# Stepwise changes to a minibinder against a DUF302 protein

The target was a DUF302 domain-containing protein from Actinomycetota.

Target sequence: MPSHPTPRSQSMSYTHTVTVSLSYDDAVARTREALAEHGFGVLTEIDIRATFAKKLGQEAADAVGDYVILGACNPGLASKALGAEPEMGALLPCNVVVRRGPGAERTTVETIDPQTMVQLGESDQVREVAEDADARLRAALAAIAGAKNIDV

Starting binder sequence: MSLKELFRAILEAEDAEELRRLYREALEQVKEELRRRGRLSPEEIEEIADSLLFSFEKGFESAWLREGVEKSERDRFKRQQVRALRYILRRHQ

Predicted complex (target, then binder):
């Protein structure tokens, strides 16, 4: 009997993604605002370009281009998730990436897909939190996708 | 101070306590303007404002108070905060 091969998942997206015509700086600011509109504050900010410049040198920084990881948190949702499964802190906060690679004509904004938490968590409470976070993050991304540049 | 003047003052601030004070003052004026416009419920306004303040305080700790932070990083932090406040006002006209 031939074994039933499990296809290697290439297409199961672990992110929700939009691309926008905003500059990188405007996209970052718009992302903070859209997250706030949907109840997320930004707990952490990791500037990958700056980190690579410092740790690996300018060539590595230029190669990655503009790239920031924002740790988005809704404290009420986080409290529920950690109360149900303390281990969920290993997957929190929800990461939101804003990036614009060298020569890119558009800026990319993407979030972790909170359904990843559902697949890894066991409780109904974590499922509920993940569904709420997913709805809010998707709404935030949709709002970002409709945004226009702010003129200076 | 008008909101435009507060935004300019935030961008020019070099003192940590002054920056925190100016931001909170600007956020209160943004809340008042959102209330006046009537597009959002009081609860929605408070949630947005709490999220913005939470984000500011965490970024302030890392981008301002941390040892070795360069002026350009502090300036970028200030610009991002002002831009976020401007975006929220634009979205709810």
């Amino acid at each position: 009997m031939p074994s039933h091969p499990t296809p290697r998942s290439q297409s199961m997206s672990y992110t929700h993604t939009v691309t926008v015509s905003l500059s990188y700086d405007d996209a970052v600011a718009r992302t903070r605002e859209a997250l706030a509109e949907h109840g997320f504050g930004v707990l952490t900010e990791i500037d990958i370009r700056a980190t690579f410049a410092k740790k690996l040198g300018q060539e590595a920084a230029d190669a990655v281009g503009d790239y920031v990881i924002l740790g988005a948190c809704n404290p009420g949702l986080a409290s529920k998730a950690l109360g149900a499964e303390p281990e969920m802190g290993a997957l929190l906060p929800c990461n939101v990436v804003v990036r614009r690679g060298p020569g890119a004509e558009r800026t990319t904004v993407e979030t972790i897909d909170p359904q990843t938490m559902v697949q890894l968590g066991e409780s109904d409470q974590v499922r509920e939190v993940a569904e709420d976070a997913d709805a809010r993050l998707r709404a935030a991304l949709a709002a970002i996708a409709g945004a226009k540049n702010i003129d200076v | 101070m008008s909101l435009k003047e507060l935004f300019r003052a935030i961008l020019e601030a070099e003192d940590a306590e002054e920056l925190r004070r100016l931001y909170r003052e600007a956020l209160e004026q943004v809340k008042e303007e959102l209330r006046r416009r009537g597009r959002l419920s009081p609860e929605e306004i408070e949630e947005i404002a709490d999220s913005l303040l939470f984000s500011f305080e965490k970024g302030f700790e890392s981008a301002w108070l941390r040892e070795g932070v360069e002026k350009s990083e502090r300036d970028r932090f200030k610009r991002q905060q002002v831009r976020a406040l401007r975006y929220i006002l634009r979205r709810h006209q």

All structures and binding effects described here were computed, not measured.

## Step 1: S to N at position 51

Changing S to N at position 51, in binder helix 3, yielded a design predicted to grip the target more firmly than the start. The starting binder could not be placed reliably on the target. In the variant, N51 hydrogen-bonded to the backbone of target A36 and rested against A36, G39 and F40, suggesting that the amide supplied an anchor beyond serine's reach. This design became the parent, the best so far and the basis for further changes.

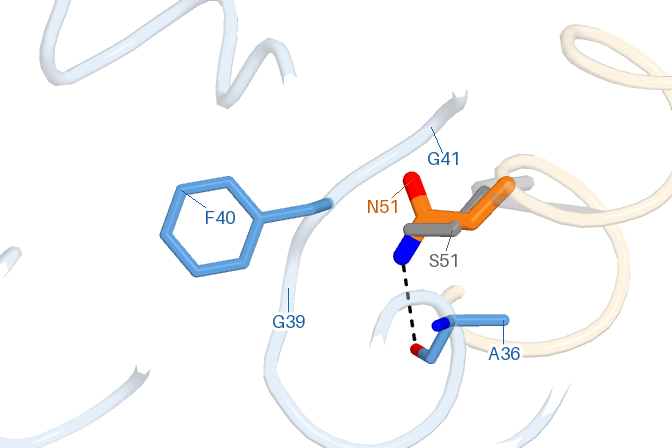
S to N at position 51, with the old side chain in gray, the new one in orange and target A36, G39, F40 and G41 in blue. Only one of the repeated predictions is pictured each time, with dashes for its possible hydrogen bonds; a bond that most other predictions lack is treated as absent in the text.

## Step 2: R to K at position 83

R to K at position 83, in binder helix 4, was evaluated next, and the prediction was favorable. R83 had formed salt bridges with target D25 and D26 and touched A29 and V152. K83 gave up D25, kept the others and added target I150. The slimmer lysine may have fitted this partly hydrophobic patch better while still supplying a positive charge. K83 was carried forward.

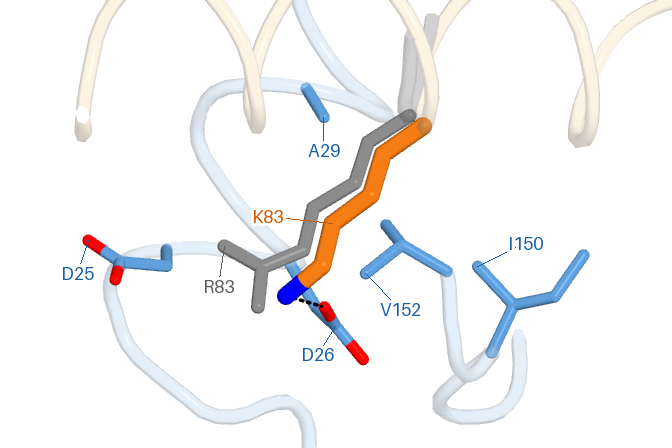
R to K at position 83, with target D25, D26, A29, I150 and V152.

## Step 3: S to R at position 62 and R to L at position 90

For S to R at position 62 together with R to L at position 90, predicted binding improved relative to the parent. In helix 3, S62 had made no lasting contact, whereas R62 hydrogen-bonded to the backbone of target L43 and lay against T44 and E45.

In helix 4, R90 had bonded to the backbone of target K148 and N149 and leaned on I150, which L90 only grazed. Elsewhere, binder N51 picked up packing against target G39, and binder R86 lost target I150. Both changes were kept, although this step could not separate their effects.

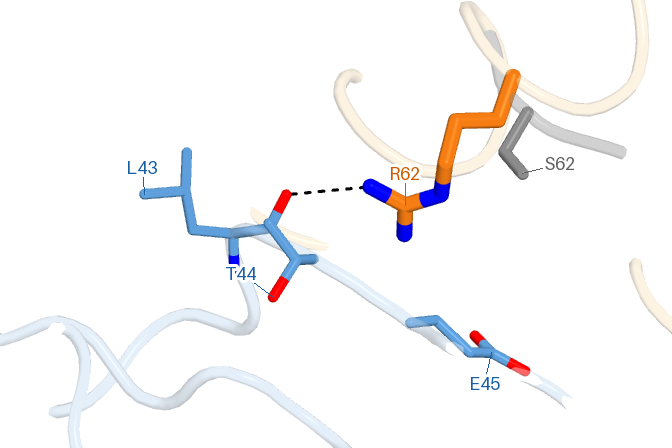
S to R at position 62, with target L43, T44 and E45.

## Step 4: A to L at position 84

A to L at position 84 gave a binder expected to hold the target far less firmly than the parent. A84, in helix 4, had lightly brushed target A29, R32 and E33, and the leucine variant had no dependable binding pose. Light contact need not mean spare room: there was probably too little space against the target helix for a larger side chain. A84 stayed.

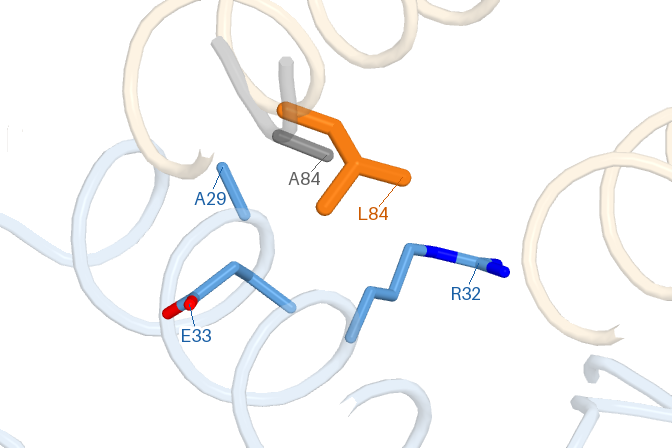
A to L at position 84, with target A29, R32 and E33.

## Step 5: H to F at position 92

When H to F at position 92 was assessed, the computed effect was strongly unfavorable. H92, near the binder's C-terminus, had touched and hydrogen-bonded to target E37. With phenylalanine, the binder's placement became uncertain, plausibly because this ring cannot donate a hydrogen bond to the carboxylate. The parent was retained.

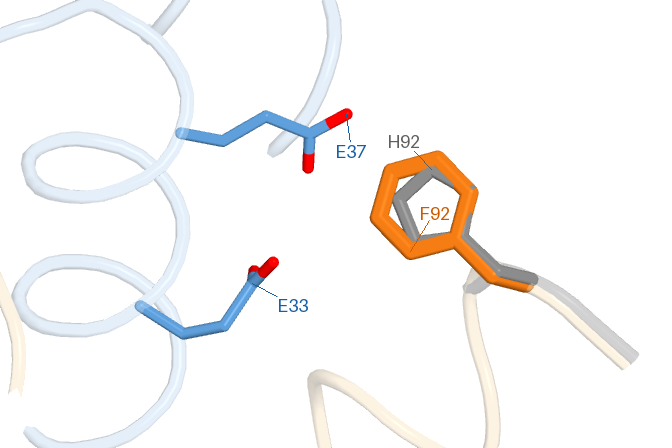
H to F at position 92, overlaid on the parent's pose, with target E33 and E37.

## Step 6: Y to R at position 87

With Y to R at position 87, modelled binding weakened greatly relative to the parent. Y87, in helix 4, had lain against target D26, A29, R30, E33 and I150 and hydrogen-bonded to the backbone of K148. R87 kept most of this but brought a positive charge close to target R30, a likely source of repulsion. Binder R76 also switched its salt bridge from target D25 to D47, while binder K83 lost target I150. The change was dropped.

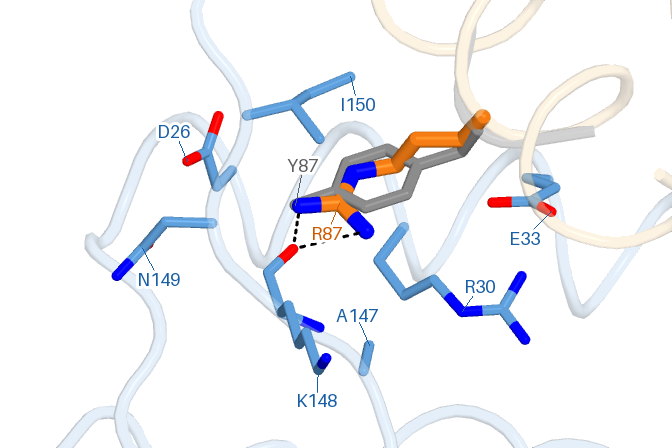
Y to R at position 87, with target residues including D26, R30, E33, K148 and I150.

## Step 7: F to P at position 54 and A to I at position 84

Combining F to P at position 54 with A to I at position 84 produced a far weaker predicted grip than the parent's. F54 had covered G41, V42 and L43 on a target strand, and A84 had skimmed target A29, R32 and E33. No reliable complex emerged for the variant. Proline may have removed packing and disturbed helix 3, and isoleucine may have crowded the interface, but neither was tested alone. Neither was kept.

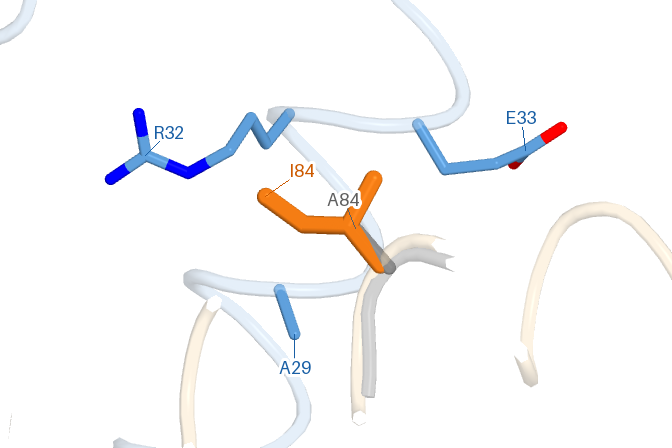
A to I at position 84, overlaid on the parent's pose, with target A29, R32 and E33.

## Step 8: K to L at position 58

K to L at position 58, in helix 3, was evaluated, and the prediction was unfavorable. Both side chains rested on target L43, so the local contacts did not explain the result. Farther away, binder R76 lost its salt bridge with target D25, and binder R91 its packing against target R30. K58 remained.

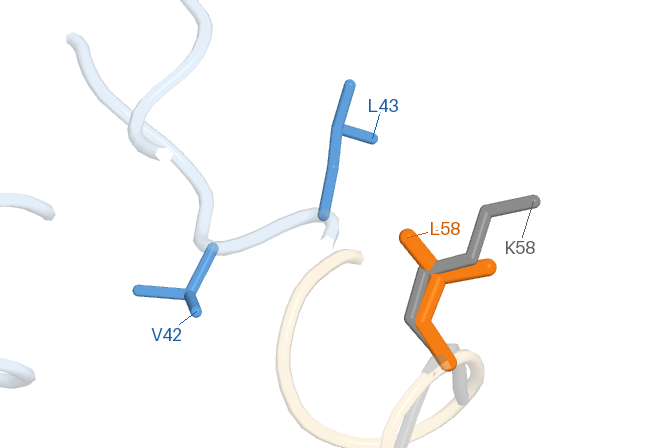
K to L at position 58, with target V42 and L43.

## Step 9: N to K at position 51

After N to K at position 51, predicted binding fell far below that of the parent. N51 had bonded to the backbone of target A36 and nestled against G39 and F40, whereas the lysine variant could not be positioned with confidence. Since serine had also fared worse, the site appeared to suit asparagine's particular length and hydrogen-bonding geometry. N51 stayed.

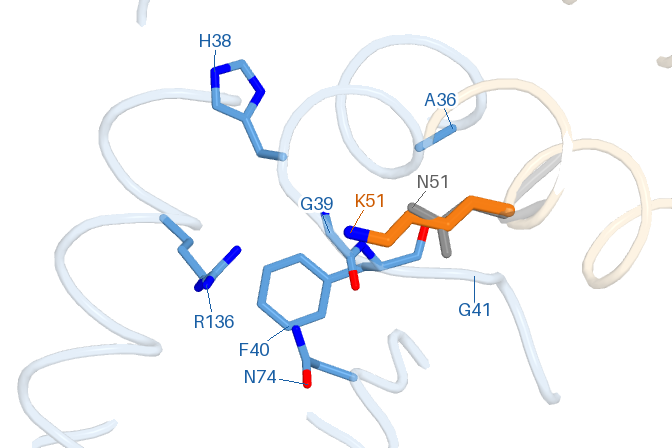
N to K at position 51, overlaid on the parent's pose, with target residues including A36, H38, G39, F40 and R136.

## Step 10: S to D at position 55

S to D at position 55 yielded a binder predicted to hold the target more tightly than the parent. S55, in helix 3, had hydrogen-bonded to the backbone of target V42. D55 still touched V42 but traded that bond for a salt bridge with target R32, which also gained a hydrogen bond from binder Q80. Pairing with this arginine probably outweighed the lost bond. The variant became the parent.

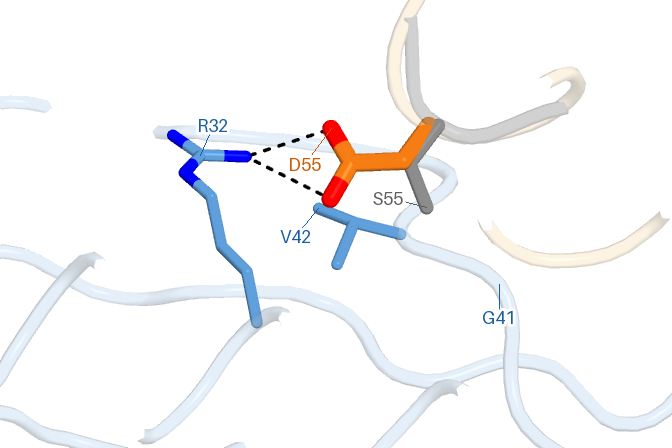
S to D at position 55, with target R32, G41 and V42.

## Step 11: D to Q at position 55

D to Q at position 55 was then assessed, and its computed effect was highly unfavorable. Q55 touched target R32, G41 and V42 and bonded to the backbone of R32, but the salt bridge was gone. Binder I48 also lost target A36, and binder R62 and Q80 lost hydrogen bonds to target L43 and R32, respectively. With both neutral residues trailing aspartate, negative charge seemed important here. D55 was retained.

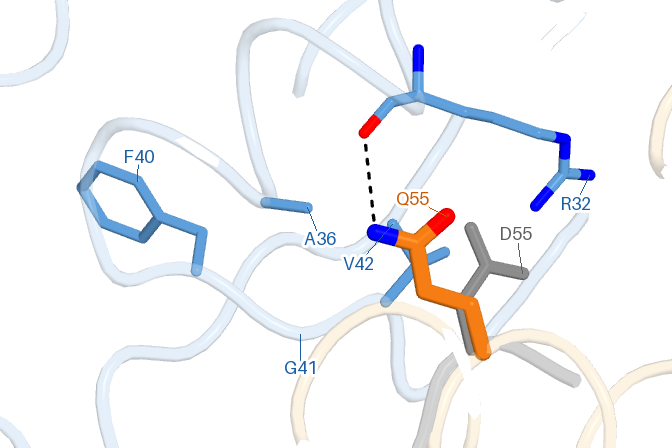
D to Q at position 55, with target R32, A36, F40, G41 and V42.

## Step 12: R to G at position 62

For R to G at position 62, modelled binding weakened relative to the parent. In that parent, R62 formed a salt bridge with target E45 alongside its L43 backbone bond and T44 packing. Glycine made no persistent contact, and the links from binder I48 to target A36 and binder Q80 to target R32 disappeared. This suggested that R62 contributed in its own right, although glycine can also loosen a helix. R62 stayed.

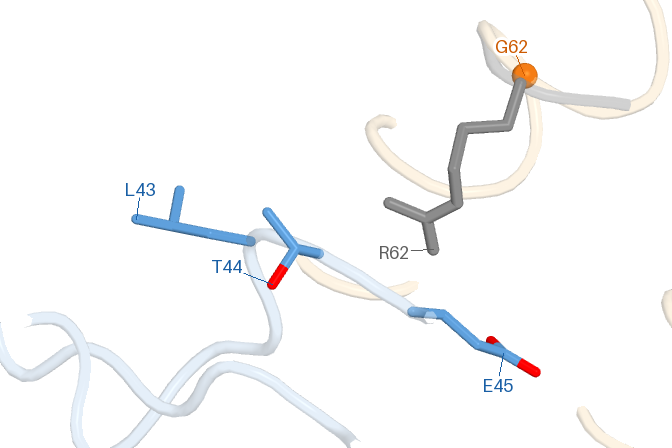
R to G at position 62, with target L43, T44 and E45.

## Step 13: L to Q at position 90

L to Q at position 90 gave a binder expected to grip about as firmly as the parent. Q90 made fuller contact with target I150 than L90 had, while binder I48 lost target A36. The position seemed to accept either a polar or a nonpolar side chain, and the parent kept L90.

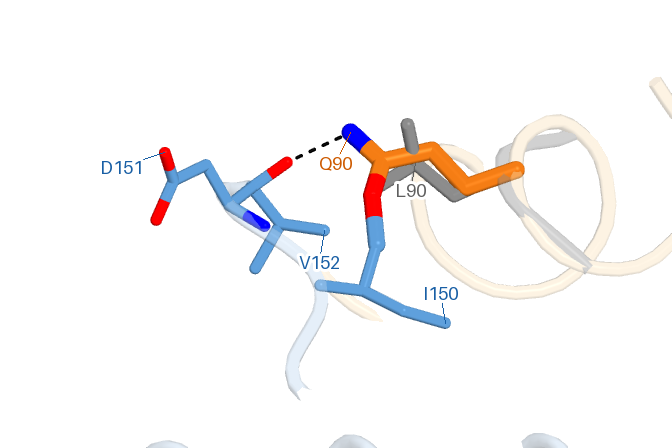
L to Q at position 90, with target I150, D151 and V152.

## Step 14: I to L at position 88

I to L at position 88, in helix 4, was evaluated, and the prediction was favorable. Both isomers sat against target E33 and E37, and binder Q80 lost its hydrogen bond to target R32, so the contacts offered no clear explanation. Leucine lacks isoleucine's branch next to the backbone and may have suited the helix better. L88 was carried forward.

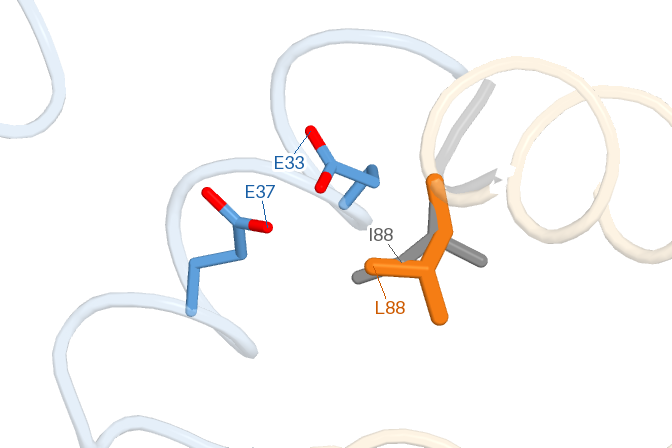
I to L at position 88, with target E33 and E37.

## Step 15: R to K at position 62

With R to K at position 62, predicted binding was weaker than the parent's. K62 only brushed target E45, without arginine's salt bridge, T44 packing or L43 backbone bond. Positive charge alone appeared insufficient, probably because lysine, like glycine, lacked the reach and hydrogen-bonding pattern of the guanidinium group. The change was set aside.

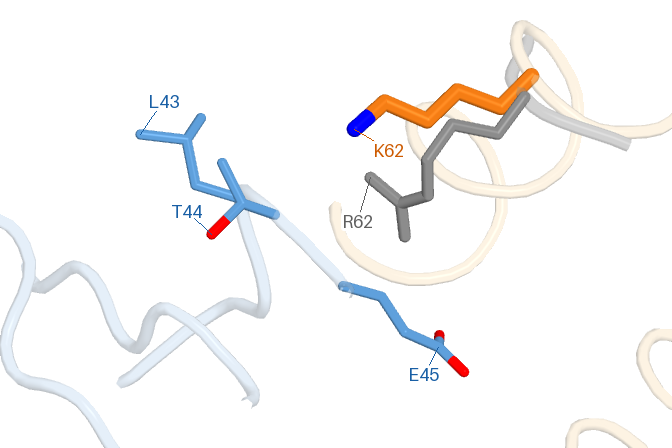
R to K at position 62, with target L43, T44 and E45.

## Step 16: Y to F at position 87

Y to F at position 87 yielded a binder computed to hold the target about as firmly as the parent. F87 lost target K148 and its backbone hydrogen bond, but stayed against A29, R30, E33 and I150 and touched D26. Together with the arginine result, this suggested that the uncharged ring mattered more than the hydroxyl. The parent kept Y87.

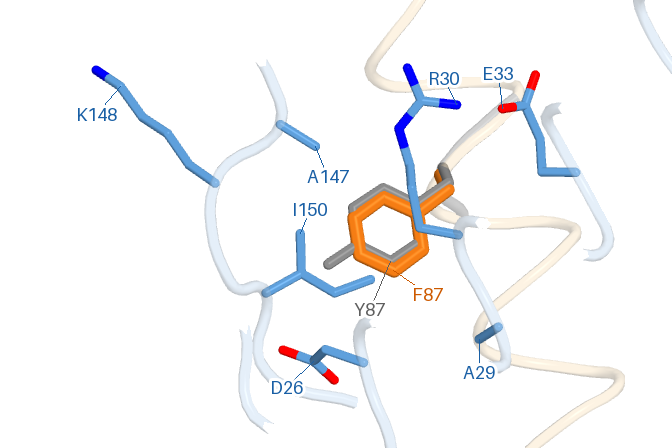
Y to F at position 87, with target residues including A29, R30, E33, K148 and I150.

## The final design

The best design came from step 14 and carried N51, D55, R62, K83, L88 and L90. It had a confidently modelled interface and was predicted to bind far better than the start.

Final binder sequence: MSLKELFRAILEAEDAEELRRLYREALEQVKEELRRRGRLSPEEIEEIADNLLFDFEKGFERAWLREGVEKSERDRFKRQQVKALRYLLLRHQ

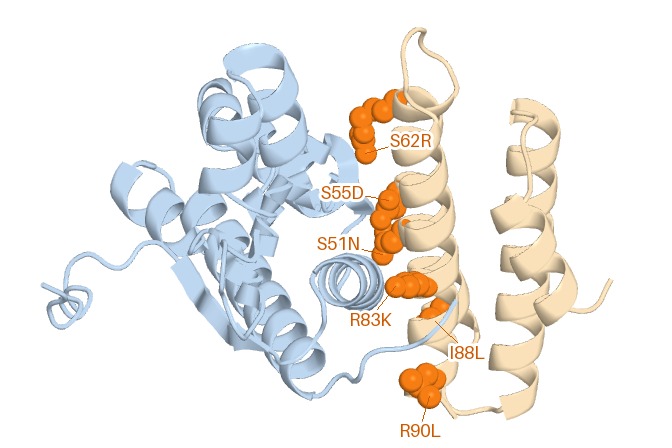
The final complex, with the target in pale blue, the binder in pale orange and side chains that differ from the start as orange spheres.

## What this target wants from a binder

On binder helix 3, the predictions favored asparagine at 51 for the backbone of target A36, aspartate at 55 opposite target R32, and arginine at 62 to reach target L43 and E45. Binder F54 and K58 lay along the target strand; lysine was preferred to leucine at 58, while F54 was never changed alone.

On helix 4, they favored lysine at 83 near target D26 and I150, a small alanine at 84, and an aromatic ring at 87 against target A29, R30 and I150. Leucine at 88 and a hydrogen-bonding histidine at 92 suited the area around target E37. Position 90 took leucine or glutamine about equally.

The predictions argued against bulk at 84, lysine at 51, arginine at 87 beside target R30, and removing the polar partners at 55, 62 or 92. Proline within helix 3 was also suspect, though it appeared only in a paired change.